# Fitting a nanobody to the strand and helices of urease subunit gamma

This site on urease subunit gamma posed a mixed chemical problem. An exposed strand offered backbone hydrogen bonds, while its side chains and the neighbouring helices set acidic groups and histidines beside hydrophobic patches. A binder covering such a surface must displace water without leaving polar groups stranded.

Target sequence: MQLTPHEQERLLIHVAADVAEKRRARGVKLNHPEVVALITAHILEGARDGRSVGELMSSGRKLIQRDEVMEGIPEMIHDVQVEATFPDGTKLVTVHEPII

Starting nanobody (VHH) sequence: EVQLVESGGGLVQPGGSLRLSCAASGFEFDDYWMYWVRQAPGKGLEWVATISKDGSRKYYVDSVKGRFTISRDNAKKSLYLQMNSLRAEDTAVYYCARDFFGPGVIVLGDEFLVYRGQGTLVTVSS

The predicted pose of the binder on its target:
């Protein structure tokens, strides 16, 4: 299997998100990079699935609860922006204040 | 160590233009997406523009589209922001910054700017 450098970097995001999800499932409070990985992977997969930018902006804010992350993390993350490829083109998706 | 040094800020009248520069050192500049953020007096950080590592993709906040142009020169390890048709609301300290979480992923927050410069002040005023 031949992956471009871009595809290799995106695969590492998905591996990081899988690790973060396993930690969340065990009740481990997530740290900053784990939260970012989960949100990023959600956006990338949603775009691949053909969900809209607006839908992903909304669903990205519902992905992670405050009690699932280490203290201080919600206040550290104001926006997460991800360039993602949709069936109709490449777009920037912004999730504002993803942990309420 | 990663160093980013912004320059080109100053006082300008509404409708005027400025070109900001950012000199990068201490990392492989061509391997990273770069971006500009700004902080107006008494306000939080606002993302302004982003450019991909080869310069082929550029993104802007809606309030600056059509007025600002981000560019880069990978041979000179430099990032630029051409600001035209400046308005009073563009008054801010402008920071250049490097991506941290991978290509096309930007996180804005209190610790976001680990890889940023000290900023350059732009004042738009009569």
């Amino acid at each position: 299997m031949q992956l471009t450098p871009h595809e290799q970097e995106r695969l590492l995001i998905h591996v990081a998100a899988d690790v973060a999800e396993k930690r969340r499932a065990r009740g481990v409070k997530l740290n900053h990079p784990e939260v970012v990985a989960l949100i990023t992977a959600h956006i990338l997969e949603g775009a691949r699935d053909g969900r809209s930018v607006g839908e992903l902006m909304s669903s990205g804010r519902k992905l992670i609860q405050r009690d699932e992350v280490m203290e201080g993390i919600p206040e550290m993350i104001h926006d997460v922006q991800v360039e993602a490829t949709f069936p109709d083109g490449t777009k920037l998706v912004t999730v504002h204040e993803p942990i309420i | 160590e990663v160093q980013l040094v912004e320059s080109g800020g100053g006082l300008v009248q509404p409708g005027g233009s400025l070109r900001l520069s950012c000199a990068a050192s201490g990392f492989e500049f061509d391997d990273y997406w770069m971006y500009w953020v700004r902080q107006a007096p008494g306000k939080g950080l606002e993302w302004v523009a982003t450019i991909s590592k080869d310069g082929s993709r550029k993104y802007y906040v809606d309030s600056v589209k059509g007025r600002f142009t981000i560019s880069r020169d990978n041979a000179k390890k430099s990032l630029y922001l051409q600001m035209n048709s400046l308005r009073a609301e563009d008054t801010a300290v402008y920071y250049c910054a490097r991506d941290f979480f991978g290509p096309g992923v930007i996180v804005l927050g209190d610790e976001f700017l680990v890889y940023r410069g000290q900023g350059t002040l732009v004042t738009v005023s009569s």

Residues are numbered sequentially along each chain, not by an antibody scheme. Every structure and binding effect described here was computed rather than measured. Each trial made one mutation in the running best, which at first was the starting nanobody.

## Aromatic side chains of CDR2 and CDR3

Trial 1 changed F to G at position 101 in CDR3, and predicted affinity decreased. The phenyl ring had rested against the target's helical residues H32, P33 and V36, whereas glycine made no lasting contact. The binder's V107 also lost touch with target V80. The ring probably supplied useful cover for this largely nonpolar patch, and it was retained.

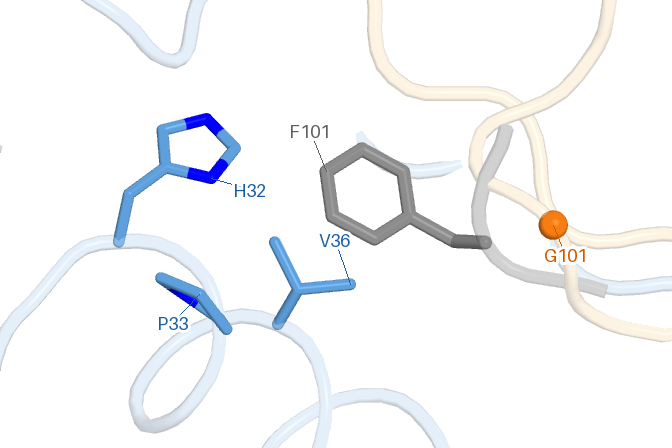
F to G at position 101 is shown beside target H32, P33 and V36, with the old side chain gray, the new one orange and target residues blue. In every panel, a dashed line is a polar contact in that particular model; the discussion ignores those that don't recur across predictions.

In trial 2, Y to L at position 59 in CDR2 brought a large predicted loss. Tyrosine had hydrogen-bonded to target E83 and lain against both E83 and L92. The leucine variant could not be placed reliably on the target, so its contacts were unknown. Leucine lacks both the ring and the hydroxyl, and this trial alone could not separate their roles.

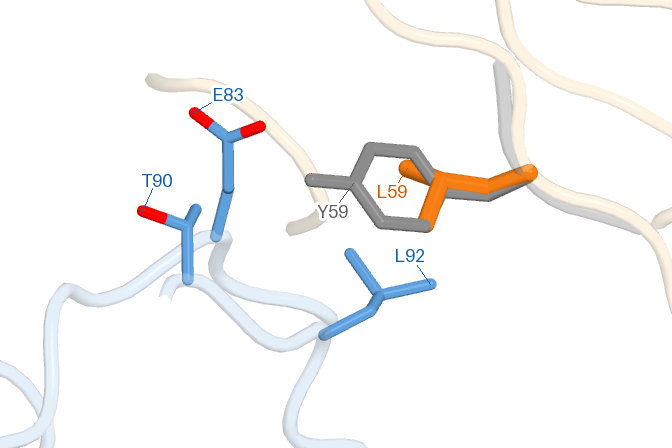
Y to L at position 59 is overlaid on the earlier design's pose, near target E83, T90 and L92.

Trial 3, F to Y at position 112 in CDR3, left predicted affinity essentially unchanged. Phenylalanine had made no persistent contact, while tyrosine reached target H32 and M76. Elsewhere, the backbone of binder P103 gained a hydrogen bond to target R10, but binder F101 and V107 lost contact with target H32 and V80, respectively. These shifts may have cancelled out, and the mutation was not kept.

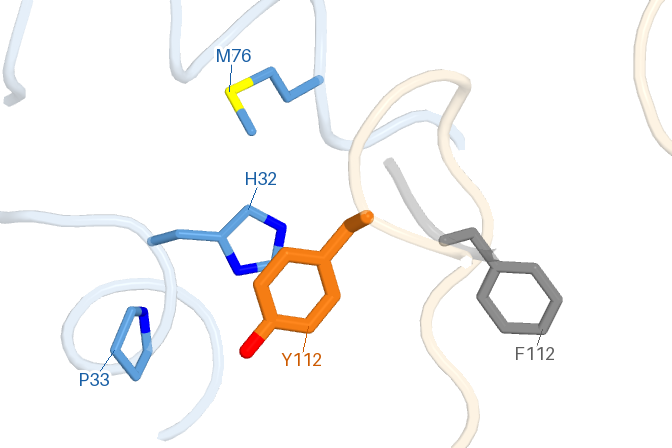
F to Y at position 112 appears with target H32, P33 and M76.

## Where CDR3 meets the start of the target strand

With D to T at position 110, trial 4 was far inferior by the score. Aspartate had only grazed target M76 and H78, and the threonine variant yielded no trustworthy binding arrangement. Such faint contacts did not explain so large a loss, although aspartate may have helped to shape the loop.

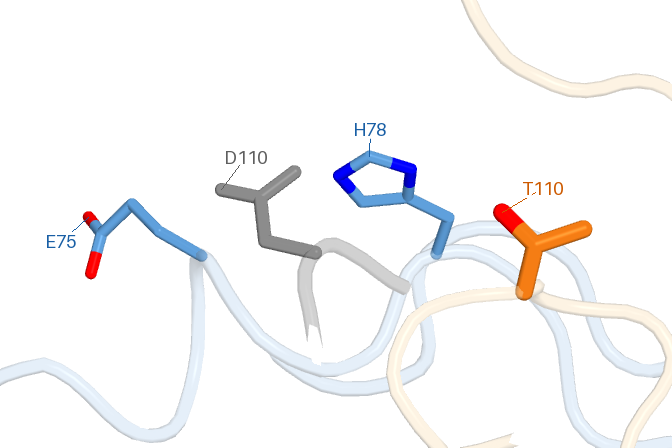
D to T at position 110 is overlaid on the earlier design's pose, near target E75 and H78.

Trial 5 changed G to S at position 109, and the modelled interaction got stronger. Glycine had merely brushed target M76 and H78. Serine hydrogen-bonded to target H32 and nestled against H32, M76 and I77. Its neighbour D110 gained contact with target M76 and a hydrogen bond to H78, although the salt bridge between binder K53 and target E9 disappeared. A small polar side chain apparently filled spare room while giving the histidine a partner. This variant became the running best.

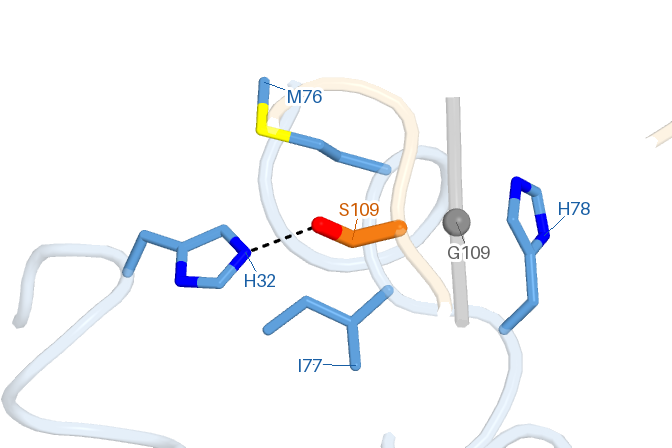
G to S at position 109 is shown among target H32, M76, I77 and H78.

## Along the paired backbones

Trial 6, I to K at position 106 in CDR3, sharply decreased predicted affinity. Isoleucine had shared a backbone hydrogen bond with target Q81, part of the pairing between CDR3 and the target strand. The lysine variant had no dependable placement. Lysine can make the same backbone bond, so the trouble probably lay in its long, charged side chain.

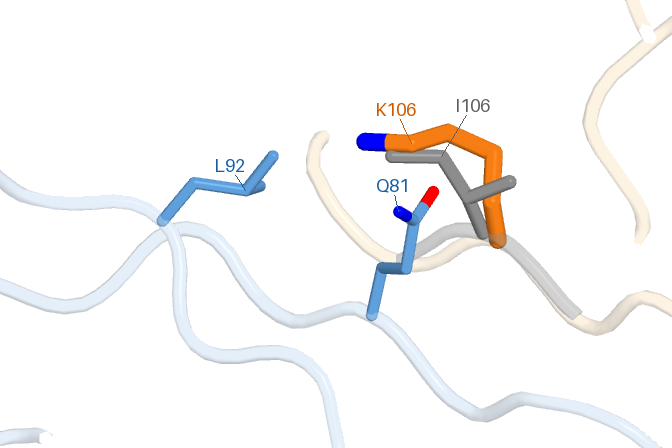
I to K at position 106 is shown beside target Q81 and L92.

The variant in trial 7 carried G to M at position 104 and underperformed in silico. The backbone hydrogen bond to target E83 survived, and methionine added contacts with target H6 and E83. The contacts alone did not account for the decline. Glycine may suit a tight space here, or a backbone bend that other residues adopt less easily.

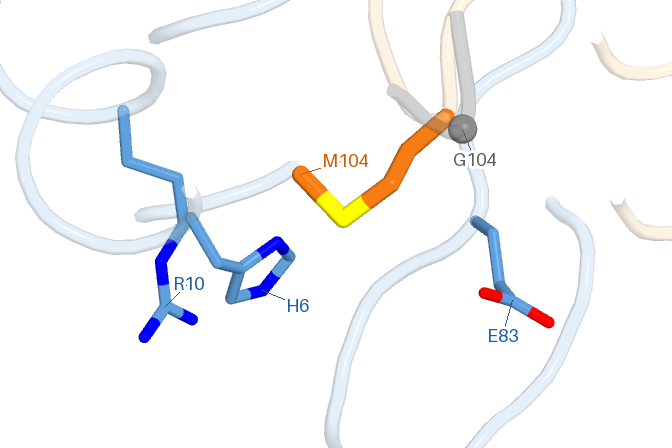
G to M at position 104 appears with target H6, R10 and E83.

Trial 8 changed S to D at position 109 and came out about level with the running best. Aspartate preserved the hydrogen bond to target H32 and the contact with M76, but no longer fitted closely against H32 or I77. Binder E111 also lost contact with H32. A short hydrogen-bonding side chain seemed adequate, but serine stayed.

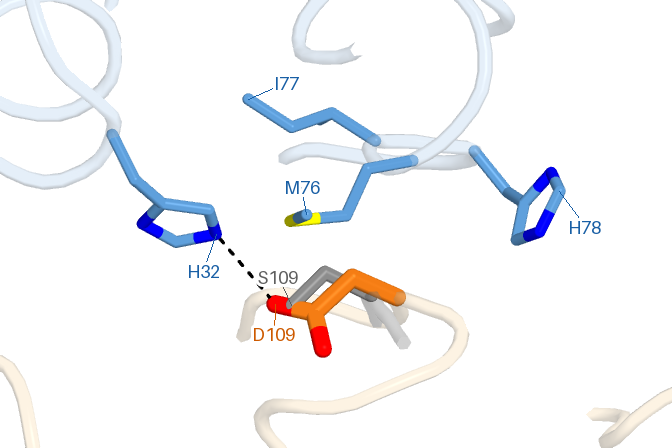
S to D at position 109 is shown among target H32, M76, I77 and H78.

In trial 9, I to N at position 106 made no appreciable difference to predicted affinity. The backbone bond to target Q81 persisted, and the backbone of binder P103 gained a hydrogen bond to target R10. The position evidently did not require a hydrophobic residue, suggesting that lysine's problem had been charge or length rather than polarity alone. Isoleucine was retained.

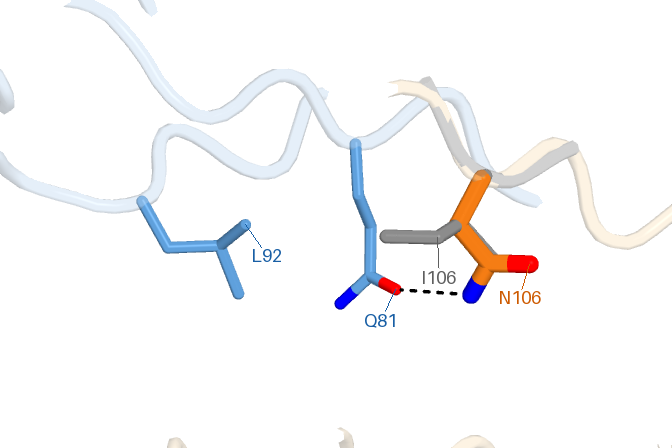
I to N at position 106 is shown beside target Q81 and L92.

Trial 10 changed S to L at position 109, and the modelled interaction became much weaker. Serine had sat against target H32, M76 and I77, but the leucine variant could not be positioned with confidence. Leucine's side chain cannot hydrogen-bond to H32 and was probably too bulky for the space.

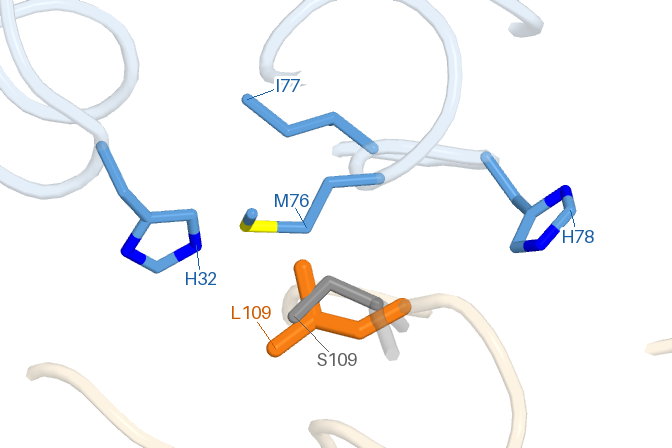
S to L at position 109 appears with target H32, M76, I77 and H78.

S to N at position 109, in trial 11, produced a predicted loss. Like aspartate, asparagine kept the hydrogen bond to target H32 and the contact with M76 while giving up the close fit to H32 and I77. Binder E111 again lost contact with H32. These contacts did not explain why asparagine fell behind when aspartate had not, though a carboxylate may be the better partner for histidine. The S109 design remained the running best.

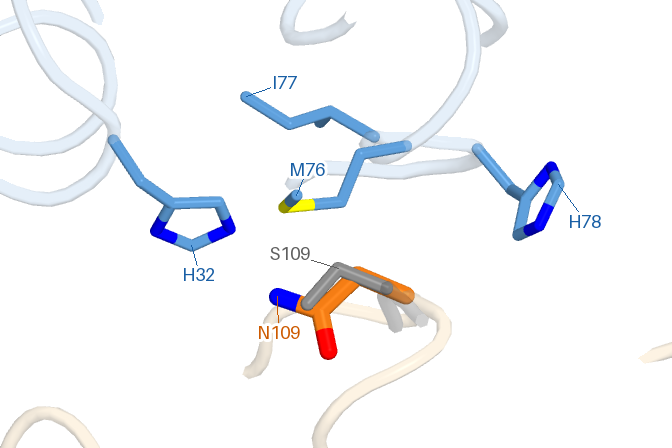
S to N at position 109 is shown among target H32, M76, I77 and H78.

## Around the strand's acidic residues

Trial 12 changed Y to F at position 59, and predicted affinity decreased steeply. The ring still lay against target E83 and L92, but the hydrogen bond to E83 was gone. Binder R57 also lost its close fit against E83, and a new backbone bond from binder P103 to target R10 did not compensate. Only the hydroxyl had been removed, so this result, like that for leucine, suggested that the glutamate needed a donor here.

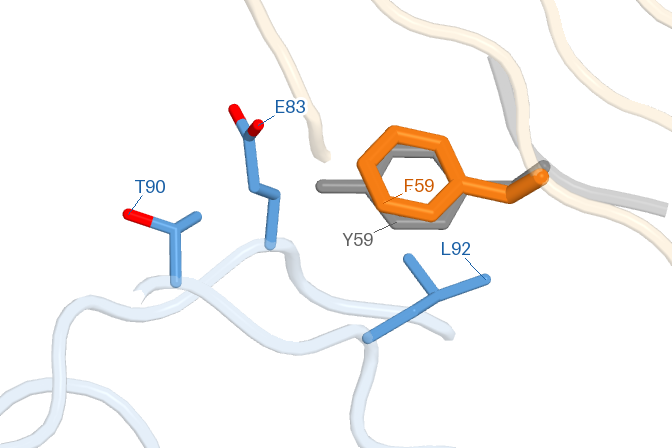
Y to F at position 59 is shown beside target E83, T90 and L92.

With L to I at position 108 in CDR3, trial 13 was superior by the score. Both residues made backbone hydrogen bonds to target H78 and D79 and rested against D79, but isoleucine also touched H78. Isoleucine branches next to the backbone and tends to favor extended strands, which may have steadied the pairing. I108 joined S109 in the running best.

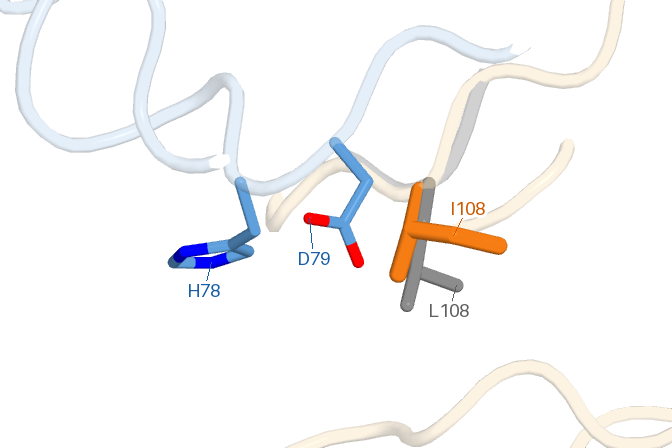
L to I at position 108 appears with target H78 and D79.

Trial 14, W to Y at position 33 in CDR1, gave a predicted gain. Tryptophan had simply leaned against target E83, whereas tyrosine kept that contact and added a hydrogen bond. Binder R57 also gained contact with target T90, and binder Y59 with target K91. As at position 59, a ring bearing a hydroxyl seemed to suit the glutamate, covering it while replacing a bond to water. The mutation was carried forward.

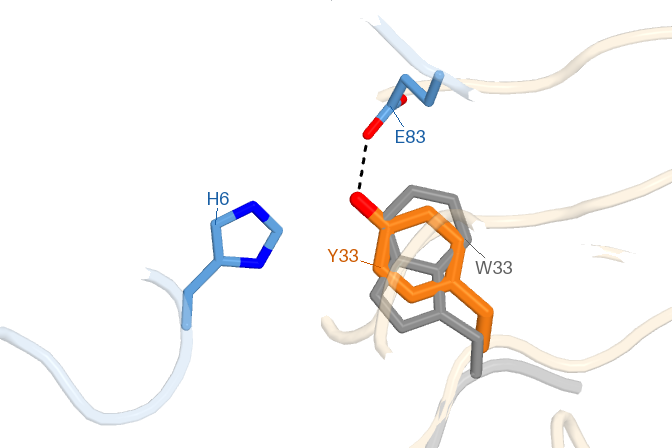
W to Y at position 33 is shown beside target H6 and E83.

In trial 15, R to Y at position 57 in CDR2 weakened the modelled interaction. Arginine had formed a salt bridge with target E83 and lain along E83 and T90. Tyrosine touched only T90, and binder Y59 lost its contact with target K91. The missing charge pair was the likely cost, and arginine stayed.

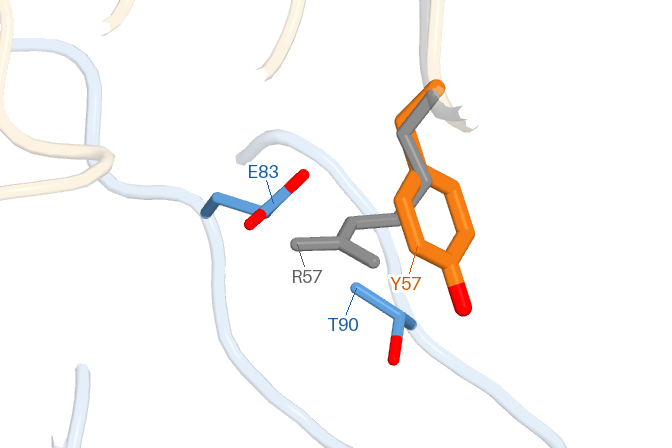
R to Y at position 57 appears with target E83 and T90.

## CDR3 between the strand and the helices

Trial 16 changed G to Y at position 104, and the variant underperformed badly in silico. Tyrosine kept the backbone bond to target E83, contacted target H6, E9, R10 and I13, and hydrogen-bonded to the backbone of E9 and R10. Binder E111 gained contact with target H32 as well. As with methionine, extra contacts accompanied a poorer result, suggesting that bulk here crowded the helix or strained the loop.

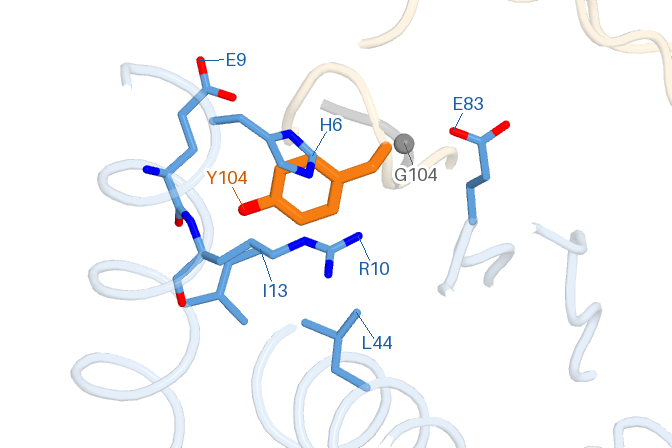
G to Y at position 104 is shown among target H6, E9, R10, I13, L44 and E83.

I to Y at position 106, in trial 17, was roughly neutral by the score. Tyrosine kept the backbone hydrogen bond to target Q81 but lost the close contact that isoleucine had made with it in the running best. Together with asparagine, this suggested that the position contributed mainly through its backbone. The mutation was not adopted.

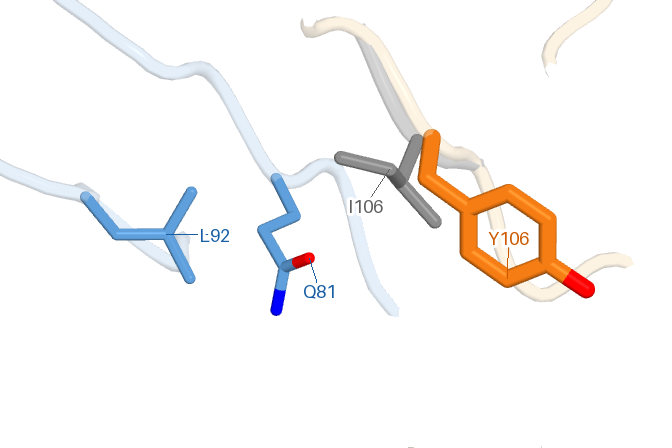
I to Y at position 106 is shown beside target Q81 and L92.

Trial 18 changed V to Y at position 107 and caused a large predicted loss. Tyrosine touched target V36, as valine had, but the surroundings suffered. Target H32 lost its contact with binder F101 and its hydrogen bond with binder S109, while target M76 lost contact with binder E111. The larger ring probably wedged the loop away from the surface.

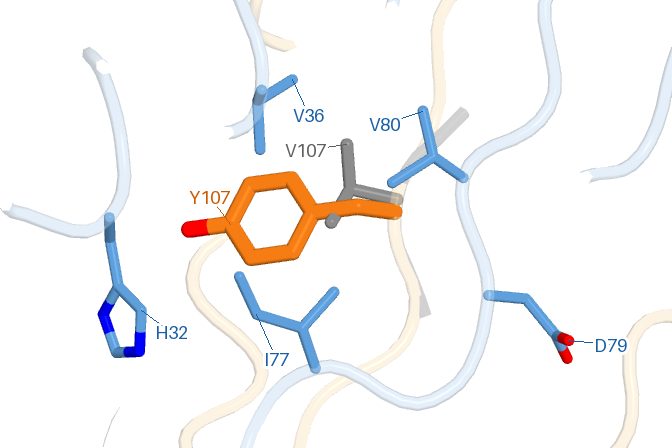
V to Y at position 107 appears with target H32, V36, I77, D79 and V80.

## The interface as a whole

The best design overall came from trial 14 and combined W to Y at position 33, L to I at position 108 and G to S at position 109. It was far superior to the start by the score, and its interface was predicted with moderate confidence.

Final nanobody sequence: EVQLVESGGGLVQPGGSLRLSCAASGFEFDDYYMYWVRQAPGKGLEWVATISKDGSRKYYVDSVKGRFTISRDNAKKSLYLQMNSLRAEDTAVYYCARDFFGPGVIVISDEFLVYRGQGTLVTVSS

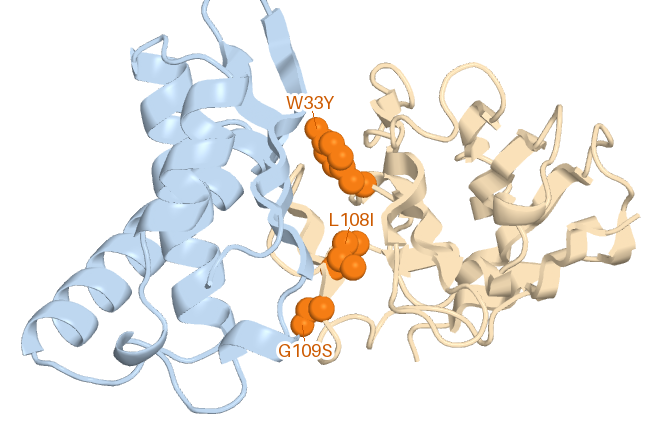
The whole final complex is shown with the target pale blue, the binder pale orange and the side chains that differ from the start as orange spheres.

The predictions favored a binder that paired its CDR3 backbone with the target strand through positions 104, 106 and 108. Among the residues tried, glycine suited 104 and isoleucine suited 108, while 106 tolerated isoleucine, asparagine or tyrosine. Target E83 was best served by tyrosine hydroxyls at binder positions 33 and 59 and by arginine at 57. Around target H32, V36 and M76, the predictions favored a phenyl ring at 101, compact valine at 107, a short hydrogen-bonding serine or aspartate at 109, and aspartate at 110.

The changes to avoid, by the same predictions, were added bulk at 104 or 107, lysine at 106, leucine or asparagine at 109, threonine at 110, and removal of the ring at 101 or of the side-chain polar partners of target E83.